# A nanobody against a Pseudomonas aeruginosa DUF6482 family protein

The starting design is a nanobody (VHH) of 121 residues, modelled against the strands and adjoining loops of a DUF6482 family protein from Pseudomonas aeruginosa. All structures and binding verdicts here come from computation, not from experiment.

Target, possibly one domain of the protein: MNMQDLAGRVQAGHIDALHLVSLEGGIYVLEAQMGGRAYPVEDDLGQPVSLRSVEHARQVLRGLDRVPVSLVS

Starting nanobody: QVQLVESGGGLVQAGGSLRLSCAASGFTFSDNSMWWYRQAPGKEREWVAAIAPGGDKTWYADSVKGRFTISRDNAKNTVYLQMNSLKPEDTAVYYCNVRIVKSPDDVRAYWGQGTQVTVSA

Predicted complex (target, then binder):
Amino acid sequence: MNMQDLAGRVQAGHIDALHLVSLEGGIYVLEAQMGGRAYPVEDDLGQPVSLRSVEHARQVLRGLDRVPVSLVS
Amino acid sequence: QVQLVESGGGLVQAGGSLRLSCAASGFTFSDNSMWWYRQAPGKEREWVAAIAPGGDKTWYADSVKGRFTISRDNAKNTVYLQMNSLKPEDTAVYYCNVRIVKSPDDVRAYWGQGTQVTVSA
């Protein structure tokens, strides 16, 4: 799902959690949890959102400032 | 205990093909997206491809789009990476990866040990 679809699903109460997952090598991925499953969130180009810095991750999260996001590792 | 075991790597000439496999155990495979990454010597690990839990959606890095195909067999708990038109730049250790939700507050990432792919000119 892309960021626009995500926003709509959050408003409808369909998203259980939104996680920024820290991977080895300084990689952060944005994942949405629905029905106990984790799905990649896509950017406007249809690619999974993946970030290499905490600062860029915070900028993405500010665009979702009304959506609760957890940083997990 | 979650285990991911990659296989199928080897030495191949440029233009050749390889098929990688990742055998998974210790979790409900069909509930999880599966991911391939690679790491060349002296470089950062980079994302290659991903596939949704049902296999109905796939994603590829621009550098491999059109050449690599990710697939899964949920009955065999295995994810595959078919690599065609291989280039020396594809030389790397290839890793499969999964992120598993243990609870709403506990998501864990697991990696395999990797399989070496070497593409010679």

Residues are numbered sequentially along each chain, not by an antibody scheme. The nanobody's CDR1 meets target R37, A38 and P40, while CDR2 lies over Y39, P40, E42 and P48. CDR3 reaches target H19, V21, L23, E31, Q33 and V72, and the framework adds contacts with L23, Q47, P48 and R52. Each step mutates the parent, meaning the best design so far, and is compared with it.

## CDR2 and the flanking CDR1

Step 1 is W59V, and predicted affinity falls sharply. In the parent, this CDR2 tryptophan lies against target P40, E42 and P48 and hydrogen-bonds to E42. The variant cannot be placed reliably on the target. Valine has neither a broad ring to cover the prolines nor a side-chain hydrogen-bond donor, which probably explains the loss. The parent stays.

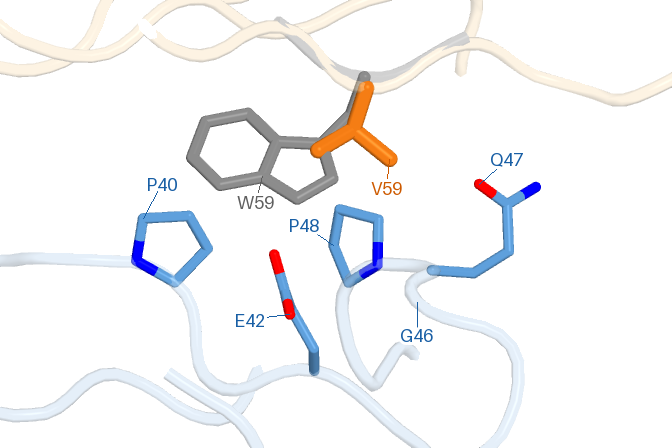
W59V laid onto the parent's pose near target P40, E42 and P48, with the old side chain gray, the new one orange and target residues blue. Throughout, dashed lines are the polar contacts of just the one model drawn; the text goes by what most predictions agree on, which may be fewer bonds.

With D31A/K57R in step 2, predicted binding is reduced. Binder D31 in CDR1 gives up its packing and salt bridge with target R37, leaving the alanine a backbone hydrogen bond to A38. In CDR2, arginine preserves lysine's salt bridge to target E42 and adds a bond to the G46 backbone. CDR3 also picks up contacts with target H19 and S70. The lost charge pair may outweigh these gains, but the mutations are not separated, and both are dropped.

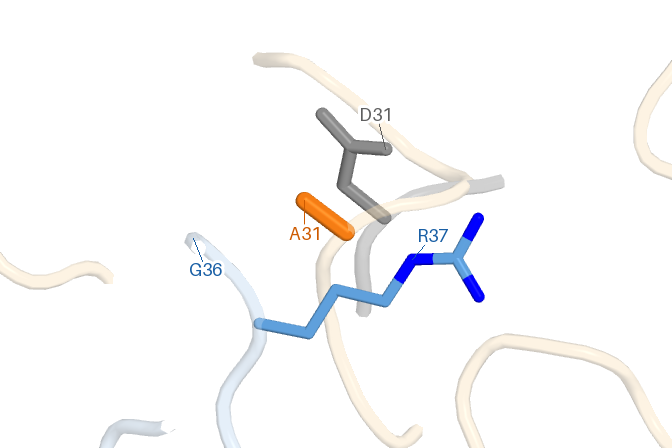
D31A beside target G36 and R37.

## CDR3 and CDR1 over the strands

Step 3, V101K, is inferior by the score. The CDR3 valine rests against target Q33, whereas lysine only grazes it, and binder D31 loses its packing with target R37. A compact, branched side chain seems to suit this spot better than a long, charged one, so valine remains.

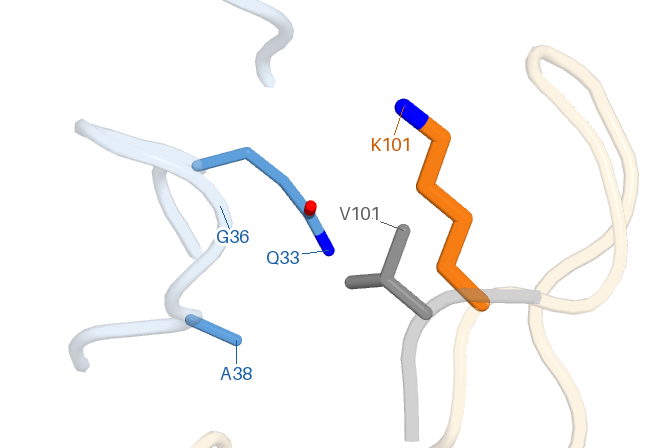
V101K near target Q33, G36 and A38.

S33T/R99E, in step 4, is expected to reduce affinity greatly. In the parent, binder S33 in CDR1 hydrogen-bonds to the target A38 backbone. R99 in CDR3 lies along target V21, L23 and E31, forming a salt bridge with the last. The variant has no dependable pose and is discarded. Placing glutamate opposite glutamate is a plausible cause, though this pair alone cannot assign blame.

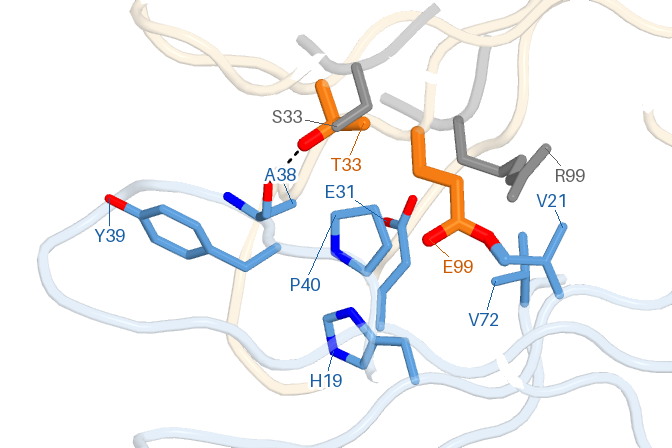
R99E and S33T with target V21, E31, A38 and P40.

Step 5 combines D31A/V107L, and predicted affinity drops steeply. The parent's D31 pairs with target R37, and its CDR3 residue V107 nestles against target H19 and V72. No trustworthy complex emerges. D31A still allowed a pose in step 2, so the longer leucine may crowd its site, but it is not tested alone. Neither mutation is kept.

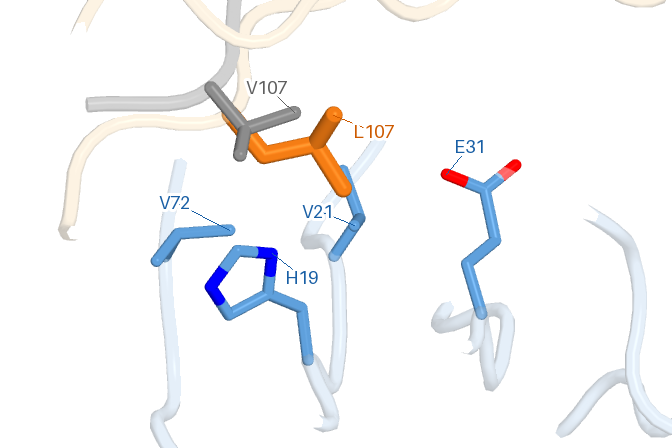
V107L overlaid on the parent's pose near target H19, V21, E31 and V72.

In step 6, R99T/P104V is far inferior by the score, and the parent stands. Threonine removes the length and charge with which R99 reaches target E31. Valine replaces a CDR3 proline whose backbone hydrogen-bonds to target H19 and whose ring may stiffen the loop. Either change could explain why the model finds no convincing pose.

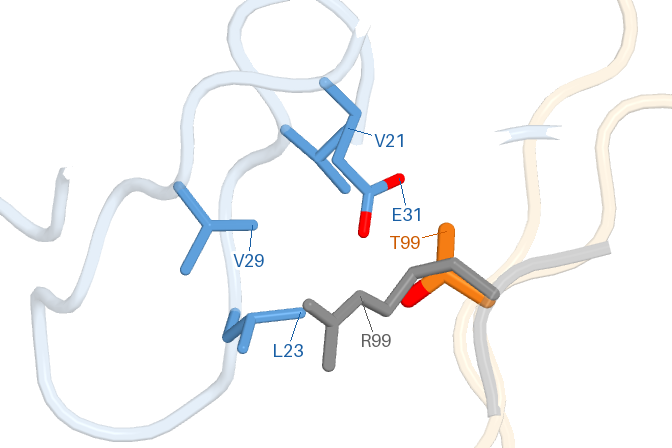
R99T on the parent's pose, facing target V21, L23, V29 and E31.

## CDR2 at target Y39

Step 7 introduces P53Y, and predicted binding is greatly reduced. The CDR2 proline sits against target Y39, a typical pairing of proline with an aromatic ring. With tyrosine, the binding arrangement becomes uncertain. Its bulk may not fit, or the loop may need proline's constraint. Proline is retained.

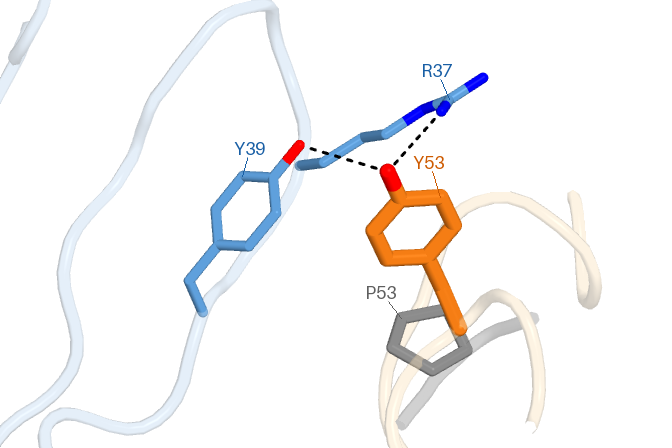
P53Y next to target R37 and Y39.

## In and around CDR1

Step 8 makes F29V/I100V, and predicted affinity rises. Neither binder position, 29 in CDR1 or 100 in CDR3, touches the target steadily before or after. Elsewhere, framework Y37 meets target I27 and W59 gains a hydrogen bond to the target G46 backbone, while D31 loses its packing with target R37. Smaller side chains may let the loops settle differently, but the contacts offer no direct explanation and neither mutation can be credited alone. The double mutant becomes the parent.

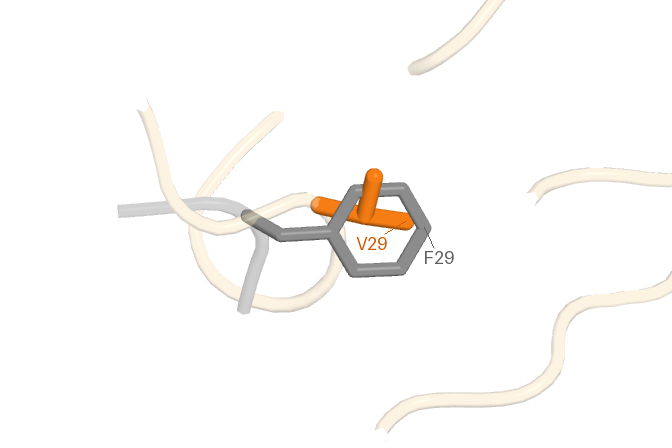
F29V, with no target residue close enough to be drawn.

W35V, in step 9, is far inferior by the score and is set aside. In the parent, this CDR1 tryptophan spans target V29, P40 and P48. The valine variant yields no reliable pose. As at binder position 59, a small branched side chain probably cannot cover the nonpolar surface that the large ring does.

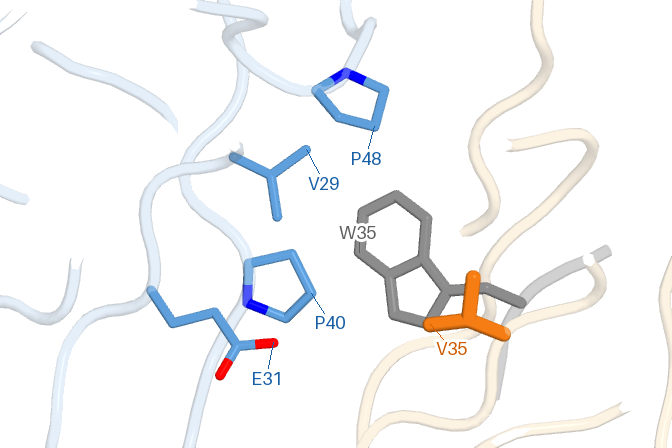
W35V near target V29, E31, P40 and P48.

Step 10 tries S33T alone, and predicted binding is improved. Threonine keeps serine's hydrogen bond to the target A38 backbone and adds a contact with P40, presumably through its extra methyl group. Binder D31 and V101 both gain packing against target R37, and E44 against G25. In exchange, binder E44 loses its salt bridge to target R52, Y37 its contact with I27, and R99 its contact with L23. S33T is carried forward. The result also points to R99E as the likely problem in step 4, although the parent has since changed.

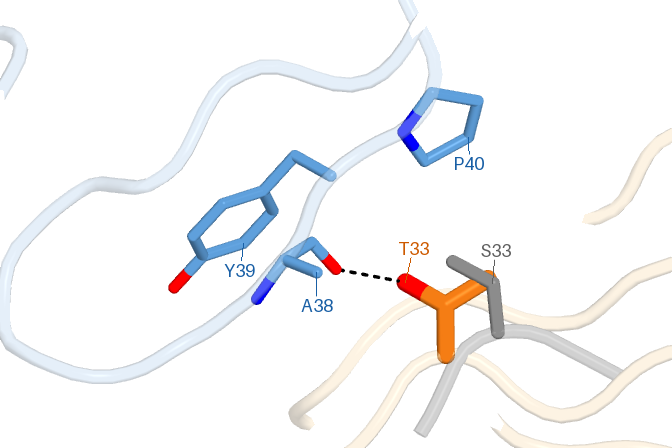
S33T beside target A38, Y39 and P40.

## CDR3 near the target's C-terminus

A109Q, in step 11, is expected to enhance affinity. The CDR3 alanine only brushes target V72 and S73, while glutamine hydrogen-bonds to the backbone of target S22. Framework E44 also recovers its salt bridge to target R52 and leaves G25. A longer polar side chain appears to reach a backbone group that alanine cannot use. This variant is the new parent.

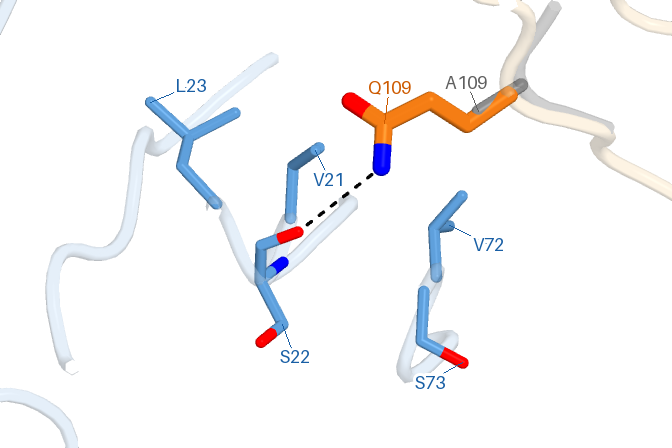
A109Q among target V21, S22, L23, V72 and S73.

Step 12 is V107S, and predicted affinity falls a long way. Valine's close fit against target H19 and V72 gives way to glancing contacts with H19, Q33 and V72. Binder D31 also loses packing with target R37, R99 loses packing with E31, and W59 loses its hydrogen bond to E42. The small, polar serine seems to loosen the interface well beyond its own site, and it is not adopted.

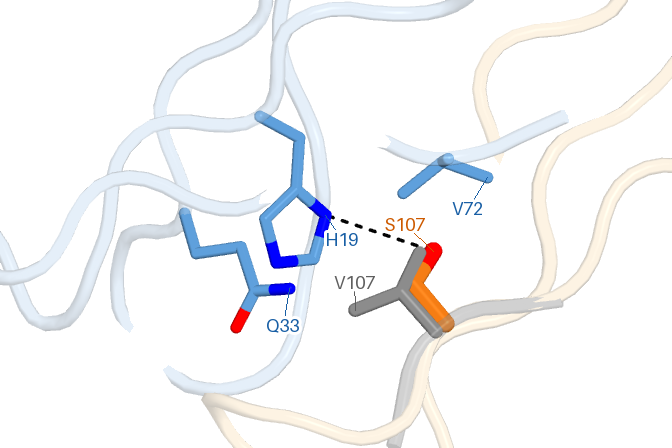
V107S near target H19, Q33 and V72.

With V107G in step 13, predicted binding is strongly reduced, so valine stays. Glycine hardly reaches target H19 and V72. Binder R99 no longer packs against target E31, and V101 slips away from G36 and R37. Taken with serine and, less certainly, leucine, this suggests a site that favors a nonpolar side chain of about valine's size.

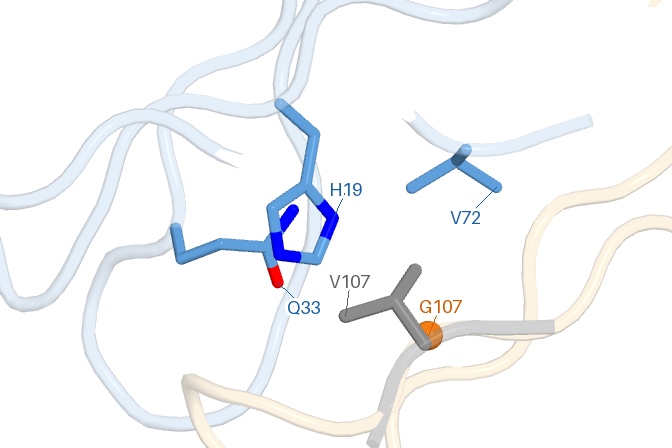
V107G near target H19, Q33 and V72.

## Around target R37, E31 and E42

Step 14, D31V/K57G, is much inferior by the score. Valine still touches target R37 but cannot form a salt bridge, and glycine gives up the one to target E42. CDR3 also loses contacts with target E31, Q33 and R37. Removing two charge pairs is a likely cause, though their shares are unknown. The parent is unchanged.

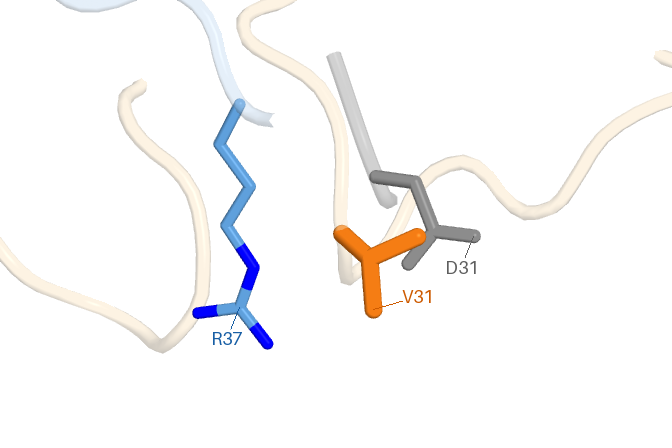
D31V against target R37.

In step 15, R99Y makes predicted affinity fall heavily and is rejected. The parent's arginine lies against target V21 and forms a salt bridge with E31, while the tyrosine variant cannot be positioned with confidence. This single mutation shows that a large side chain is not enough. Glutamate, threonine and tyrosine all lack arginine's positive charge, which is probably what target E31 calls for.

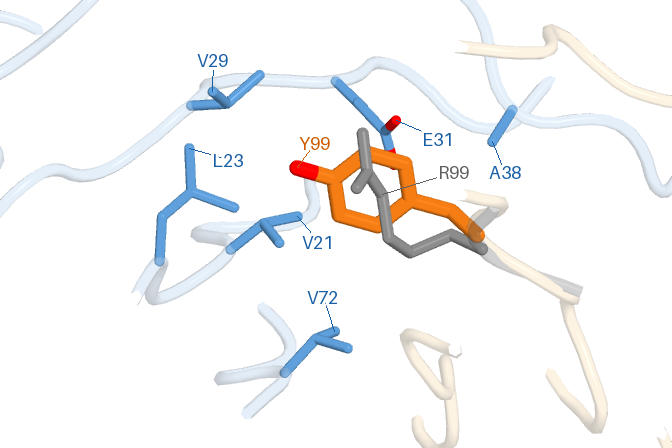
R99Y superposed on the parent's pose near target V21, L23, V29 and E31.

K57N/W59N, in step 16, is expected to reduce affinity severely, and the parent is kept. Both original CDR2 residues engage target E42, lysine by a salt bridge and tryptophan by a hydrogen bond, with the ring also covering P40 and P48. The variant has no credible pose. Asparagine can donate hydrogen bonds, but it offers neither the charge nor the broad surface. Step 1 suggests that losing the tryptophan could be enough by itself.

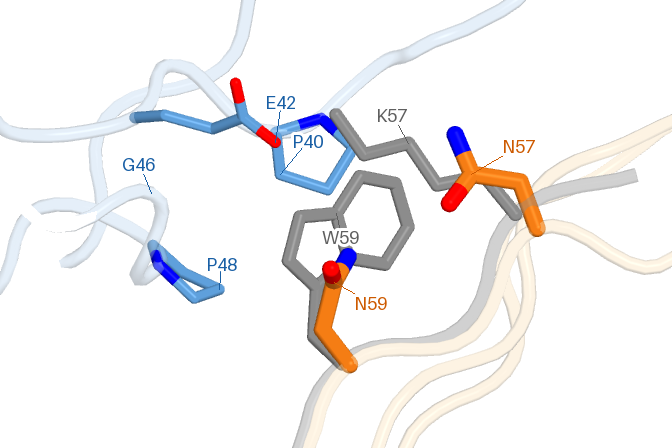
W59N and K57N laid onto the parent's pose near target P40, E42, G46 and P48.

## The resulting complex

The best design overall comes from step 11 and carries F29V/S33T/I100V/A109Q. Its predicted binding is far better than that of the starting design, and its interface is modelled with confidence.

Final nanobody: QVQLVESGGGLVQAGGSLRLSCAASGFTVSDNTMWWYRQAPGKEREWVAAIAPGGDKTWYADSVKGRFTISRDNAKNTVYLQMNSLKPEDTAVYYCNVRVVKSPDDVRQYWGQGTQVTVSA

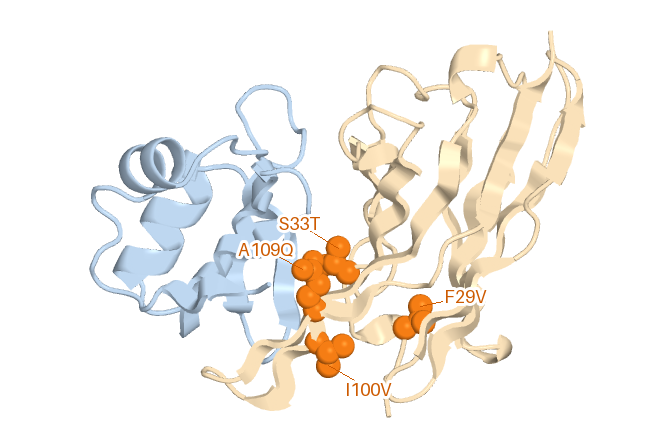
The whole final complex, with the target pale blue, the binder pale orange and the side chains that differ from the start as orange spheres.

## What this target wants from a binder

The predictions favor tryptophans at binder positions 35 and 59 over target P40 and P48, and arginine at 99 facing target E31. They also favor an acid at binder 31 for target R37 and a base at 57 for target E42, although these positions were changed only in pairs.

Compact side chains fit best at binder P53 against target Y39, V101 against Q33, and V107 against H19 and V72. The predicted gains come from T33, which adds packing while keeping a hydrogen bond, from Q109, which reaches the target S22 backbone, and from the binder's V29/V100 pair, which seems to act indirectly.

The predictions argue against shrinking the tryptophans, removing or reversing the paired charges, putting tyrosine at 53 or lysine at 101, and making 107 smaller or polar.